The surface that this binder covers on its target, a bacterial Trm112 family protein, is largely hydrophobic. Aromatic and aliphatic side chains from a helix near the N-terminus lie beside two loops with exposed backbone, and acidic residues line the rim.

Target sequence: MALQPWFAQLLVCPESKKPLIYFRDENFLFCPDSKLKYRIEDDIPVLLVDEAERLSDERVAELLAAAREQGLVS

Starting binder, an 89-residue miniprotein: DHHRREYYLVVEIQNADNPDEWETIELTAAGRRHIEEIVRRLRPGLEARTYLVVRDGGRRRYLTHAMVTSAELLRRVLLYMLPFLKRLQ

Computed backbone of the complex, before any changes:
Amino acid sequence: MALQPWFAQLLVCPESKKPLIYFRDENFLFCPDSKLKYRIEDDIPVLLVDEAERLSDERVAELLAAAREQGLVS
Amino acid sequence: DHHRREYYLVVEIQNADNPDEWETIELTAAGRRHIEEIVRRLRPGLEARTYLVVRDGGRRRYLTHAMVTSAELLRRVLLYMLPFLKRLQ
């Protein structure tokens, strides 16, 4: 199950305070500034920094490239 | 473990007379009837933030953080998030 796009657009990273990128098919939220990946559990975003996956710079670059290819960033 | 966890919504609404101040309102699953009253507190040009909060052994953690700048969007967010409380029980 997936978040409604209009709701996902409102979500903010608790560490960076910047908008999150929502990968709908993989169903997770990504913050490039903090380099964190947040899970979604039962359609509820889990925006807890201490439970987020910390990403390598390489992985961040891969996700940013994927986001641009999918039209998730302008 | 989910034993003894409490879930509720927190709404922070920017004060119209002093924008550095925020009014905080807590909502439980029974709070649907109060949504219109809360939405009316958000004046044009001001900001509201909504959180899904878990209280676990006295500690509060904020699971979801959404920022909104209109009464219509605030209403929509609250109506969308309120059912989460029933699912988390």

The binder's fourth strand forms backbone hydrogen bonds with the target's Leu10, Val12 and Leu47, while its second helix covers the target's Trp6, Phe7 and Ile44. All structures and outcomes here are computed predictions, untested by experiment. Each trial mutates the reference, the best binder so far, and is compared with it.

Following T64M/F84Y, the binder is predicted to bind more weakly. On the strand, Thr64 hydrogen-bonds to the backbone of target Pro45; methionine trades that bond for packing against the target's Phe7, Ile44 and Pro45. On the helix, Tyr84 keeps the contact with target Ile44 and also reaches Asp43. More contact evidently need not mean a better fit.

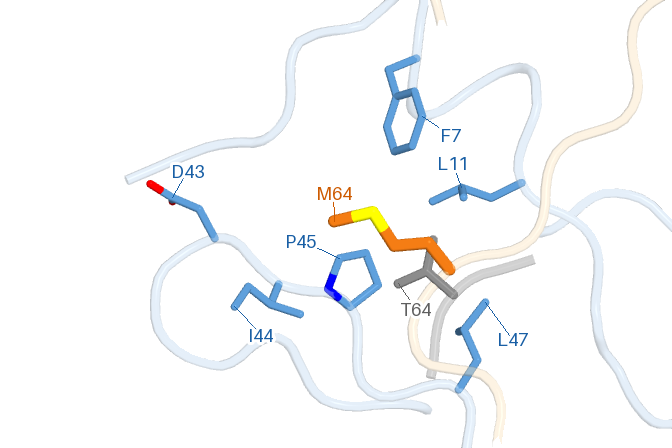
T64M near target Phe7, Ile44 and Pro45, with the old side chain gray, the new one orange and target residues blue. In every panel, a dashed line is a polar contact in that particular model; the discussion ignores those that don't recur across predictions.

H65Y/A66Q/R87L appears in the model to impair binding. Tyr65 loses the backbone bond and packing that histidine has with target Val12, although Gln66 still rests on target Leu10. Leu87, like the arginine before it, only grazes the target. The hydrogen bonds from binder Thr64 and Met67 also vanish, suggesting that this stretch of strand has loosened.

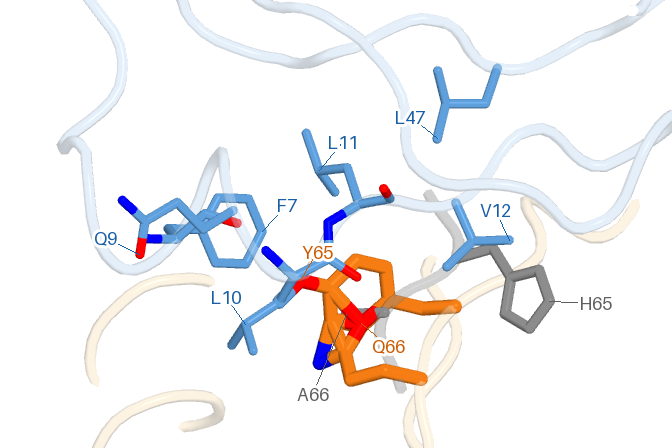
H65Y and A66Q beside target Leu10, Leu11 and Val12.

Y80R/R87I is expected to weaken the complex. The binder's helical Tyr80 lies against target Gln4, Trp6 and Phe7. Arginine keeps both aromatic contacts and hydrogen-bonds to target Gln4 and the Asp43 backbone, while Ile87 makes no lasting contact. The cost may lie along the strand, where binder residues 63 to 65 all lose their hydrogen bonds to the target.

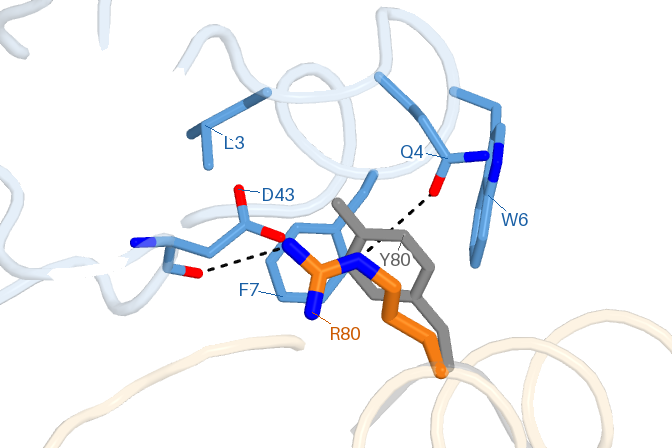
Y80R among target Gln4, Trp6, Phe7 and Asp43.

Once T64G/Y80L is in the sequence, predicted affinity is much lower, and no reliable bound arrangement emerges. Glycine removes the threonine side chain next to target Pro45 and makes the strand more flexible, while leucine offers target Trp6 and Phe7 no ring. Either change could be responsible.

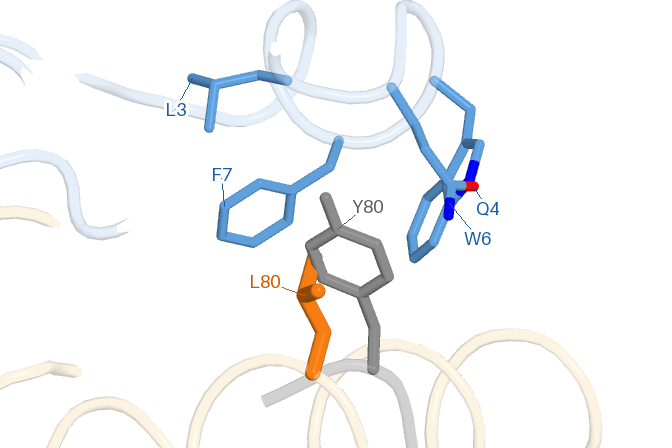
Y80L near target Gln4, Trp6 and Phe7.

Following L52F/M67L/Y80R, modelled binding is weaker. Phe52, on the binder's third strand, packs against target Ile44, which leucine only brushes. Arg80 repeats its earlier contacts, but Leu67 lacks methionine's backbone bond to target Leu10. Again, added packing accompanies a lost strand bond.

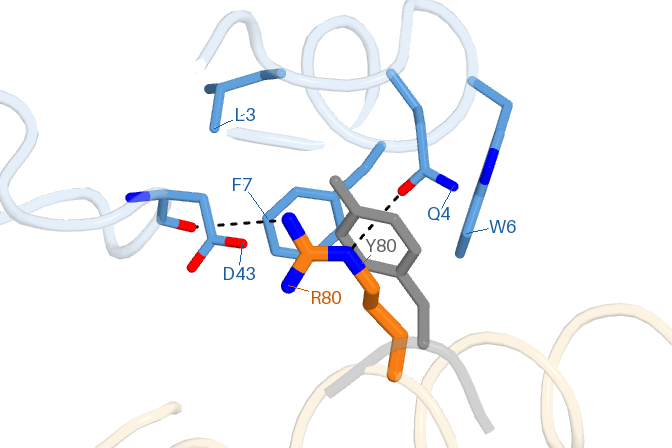
Y80R with target Gln4, Trp6, Phe7 and Asp43.

L63A/Y80A appears to impair predicted binding severely, leaving the binder without a dependable placement. Leu63 ordinarily pairs with the backbone of target Leu47 and leans on Leu48, while Tyr80 covers the target's aromatic pair. Two alanines probably strip too much surface from strand and helix at once.

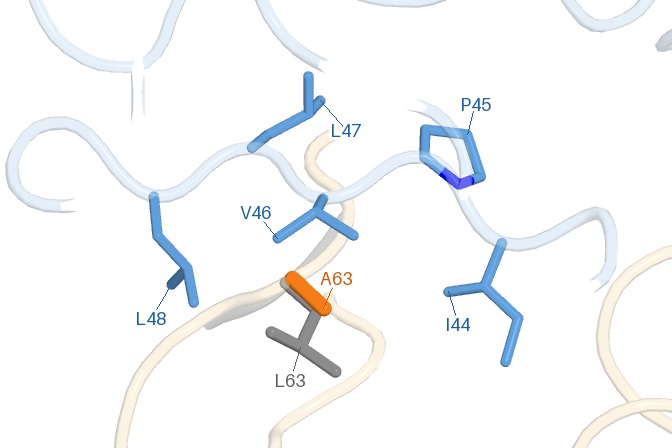
L63A beside target Val46, Leu47 and Leu48.

L52I/R61E/F84Y is expected to give a weaker complex. Glu61 still touches target Leu48, but replaces arginine's salt bridge to target Glu51 with a like charge, a plausible penalty. Ile52 has no steady contact, Tyr84 again meets target Asp43 and Ile44, and binder Thr64 loses its hydrogen bond.

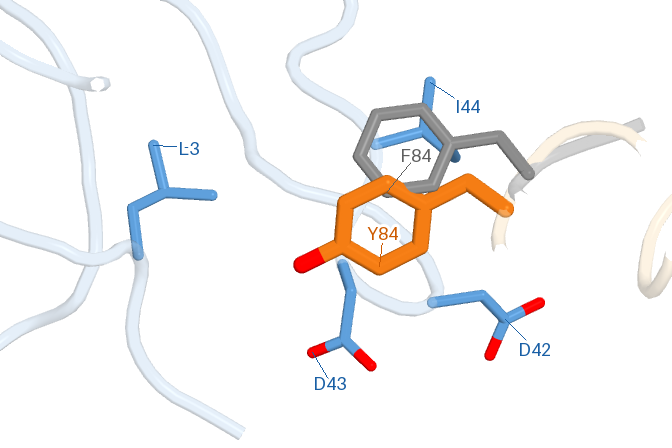
F84Y next to target Asp42, Asp43 and Ile44.

With R76S/Y80P in place, computed affinity falls sharply and the binding geometry is uncertain. Both original side chains pack against target Trp6. Serine is probably too short to do so, and proline both removes the ring and is likely to distort the binder's helix.

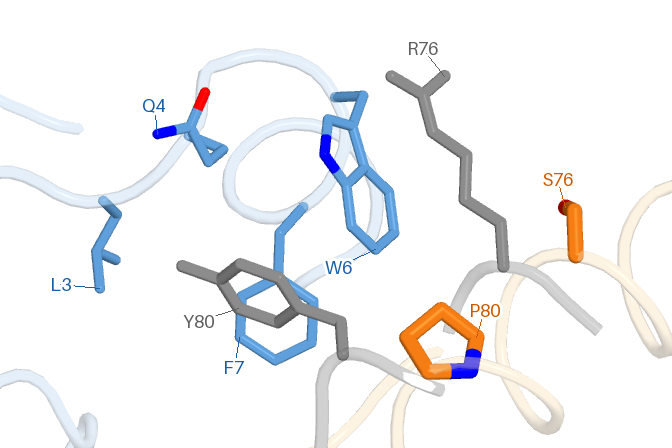
R76S and Y80P near target Trp6 and Phe7.

Following L52K/L63Q/Y80E, the binder is predicted to bind far more weakly, with no trustworthy docked structure. The mutations put polar or charged groups where the reference meets the target's Ile44, Leu48, Trp6 and Phe7. Such nonpolar neighbors would offer little compensation for the water these groups must shed.

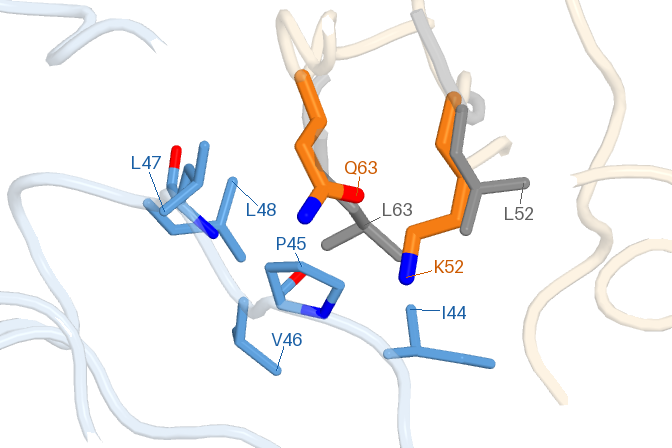
L52K and L63Q near target Ile44 through Leu48, with the variant superimposed on the reference pose.

R76N/F84H/R87L appears to reduce modelled binding. Asn76 still touches target Trp6, His84 lies against target Asp43 and Ile44, and Leu87 makes no persistent contact. Binder Tyr80 also loses its hold on target Gln4. A more polar partner for Ile44 may be unfavorable, but the contacts single out no cause.

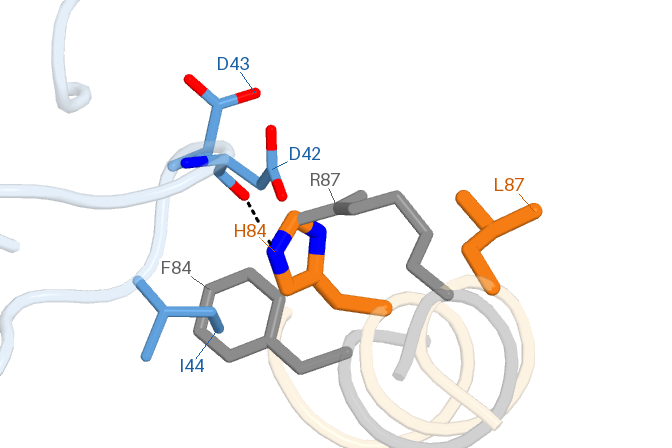
F84H and R87L beside target Asp42, Asp43 and Ile44.

L63V/A66K is expected to weaken the complex. Val63 packs against target Leu47 but loses leucine's backbone bond to it and the contact with Leu48. Lys66 scarcely reaches target Leu10, on which alanine sits. The binder's Arg61 salt bridge and the hydrogen bonds of Thr64 and His65 disappear too, consistent with a displaced strand.

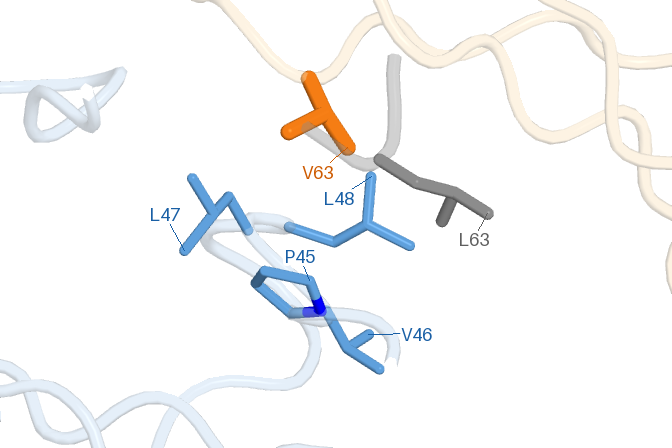
L63V alongside target Val46, Leu47 and Leu48.

Once H65P/R76Y is introduced, predicted affinity is far lower, and the model cannot place the binder with confidence. Proline has no backbone NH and suits strand pairing poorly, so it probably disrupts the link to target Val12. The effect of tyrosine beside target Trp6 cannot be separated from this.

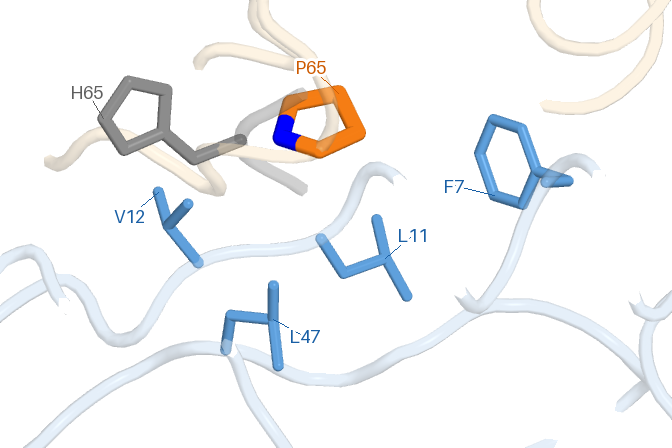
H65P near target Leu11 and Val12.

Following R61K/A66F/R76F, computed binding is much weaker, again without a credible bound structure. Lysine preserves the positive charge near target Glu51, though with shorter reach. Phenylalanine may crowd target Leu10 where alanine fits, or sit poorly against target Trp6 in place of a flexible arginine. None of these changes has been carried forward, so the reference is still the starting binder.

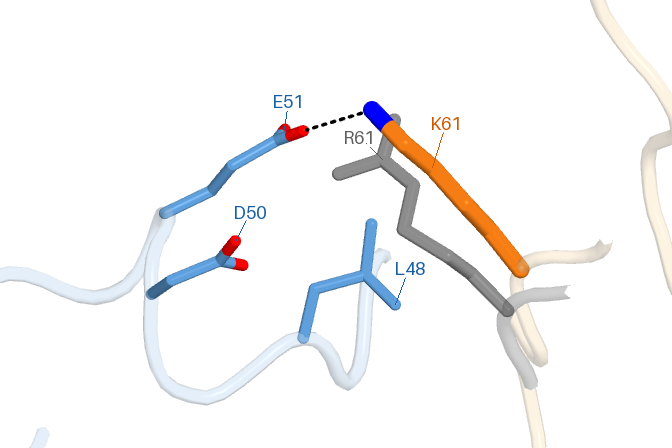
R61K beside target Leu48, Asp50 and Glu51.

L63H/T64I appears to improve predicted binding, and this variant becomes the reference. His63 keeps the backbone bond to target Leu47 and the contact with Leu48, while adding packing against Val46 and a hydrogen bond to the Pro45 backbone. Ile64 gives up threonine's bond to that proline and packs against it instead. The two mutations seem complementary: histidine takes over the polar role, freeing its neighbor to be hydrophobic, which may explain the contrast with T64M/F84Y. Elsewhere, binder Arg5 pairs with target Glu51, and binder Arg87 settles against target Ile44.

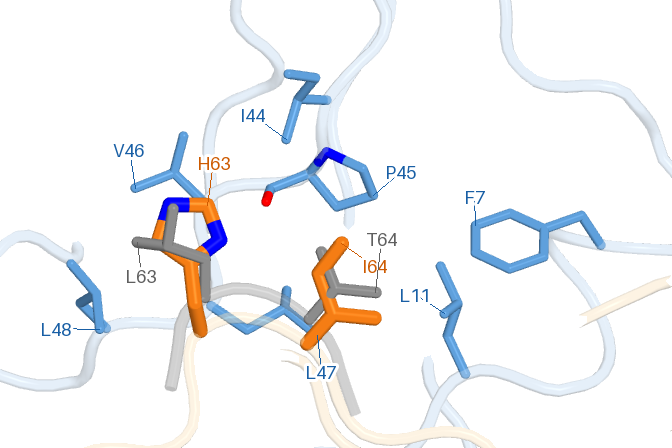
L63H and T64I along target Pro45, Val46, Leu47 and Leu48.

A16P/Y62I/F84L is expected to strengthen the complex greatly, and all three mutations join the reference. Ile62 packs against target Pro14, whereas tyrosine only skims target Leu47 and Leu48. Leu84 keeps the contact with target Ile44 but drops the one that phenylalanine makes with Phe7 in the preceding reference. The smaller side chain may let the helix sit differently, since binder Arg87 now forms a salt bridge with target Asp43. Pro16, like the alanine it replaces, lies in a binder loop without steady target contact. The gain comes despite the binder losing its Arg5 salt bridge and Tyr80's packing on target Gln4, and cannot be assigned to one mutation.

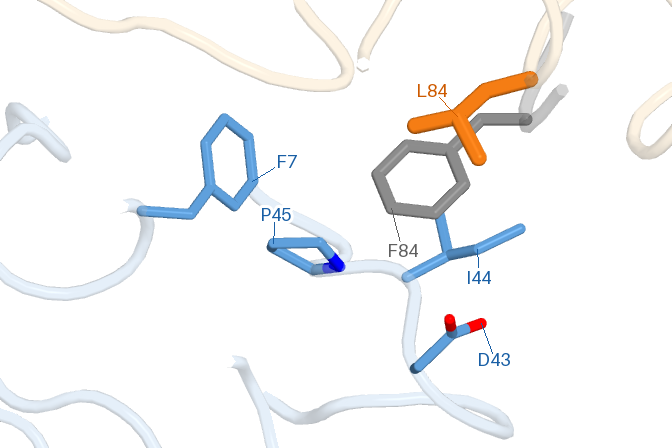
F84L among target Phe7, Asp43, Ile44 and Pro45.

Once I62V/R87Q/L88M is added, predicted affinity is much lower, so these mutations are discarded. Val62 still touches target Pro14, and Gln87 and Met88 both pack against target Ile44. The evident loss is the salt bridge to target Asp43, which neutral glutamine cannot form, although subtler changes in packing may contribute.

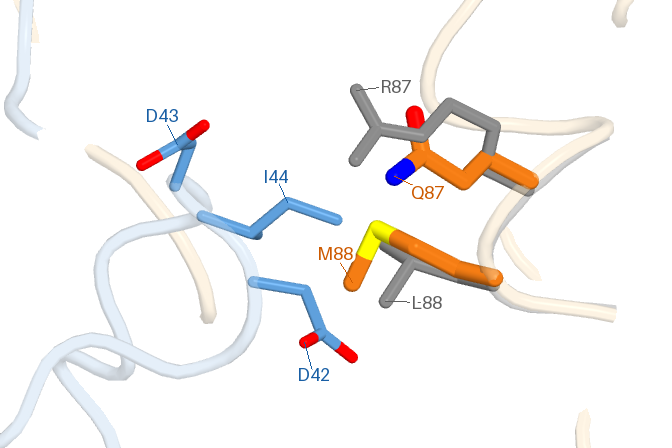
R87Q and L88M near target Asp42, Asp43 and Ile44.

The best design is therefore the starting binder with A16P/Y62I/L63H/T64I/F84L. It is predicted to bind far more strongly than the original, through a confidently modelled interface.

Final sequence: DHHRREYYLVVEIQNPDNPDEWETIELTAAGRRHIEEIVRRLRPGLEARTYLVVRDGGRRRIHIHAMVTSAELLRRVLLYMLPLLKRLQ

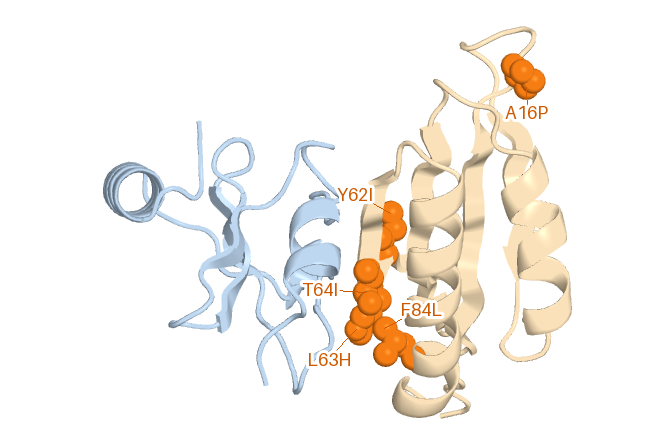
The whole final complex, with the target pale blue, the binder pale orange and side chains that differ from the start as orange spheres.

The predictions favor a binder strand whose residues 63, 65 and 67 keep their backbone bonds to target Leu47, Val12 and Leu10. Along it, they favor isoleucine at 62 and 64 against target Pro14 and Pro45, histidine at 63 and 65, and a small residue at 66. On the helix, the preferred arrangement has Arg76 against target Trp6, Tyr80 across Trp6 and Phe7, nonpolar Leu73 and Met81 against target Leu10 and Phe7, and leucines at 84 and 88 against target Ile44. Binder arginines at 59, 61 and 87 meet the acidic rim of target Asp50, Glu51 and Asp43.

Because the mutations come in groups, these preferences remain inferences. The predictions argue against replacing Tyr80, putting proline in the contacting strand or helix, enlarging residue 66, or removing positive charge at the rim. They also disfavor extra packing that leaves the target's exposed backbone without its hydrogen-bond partners.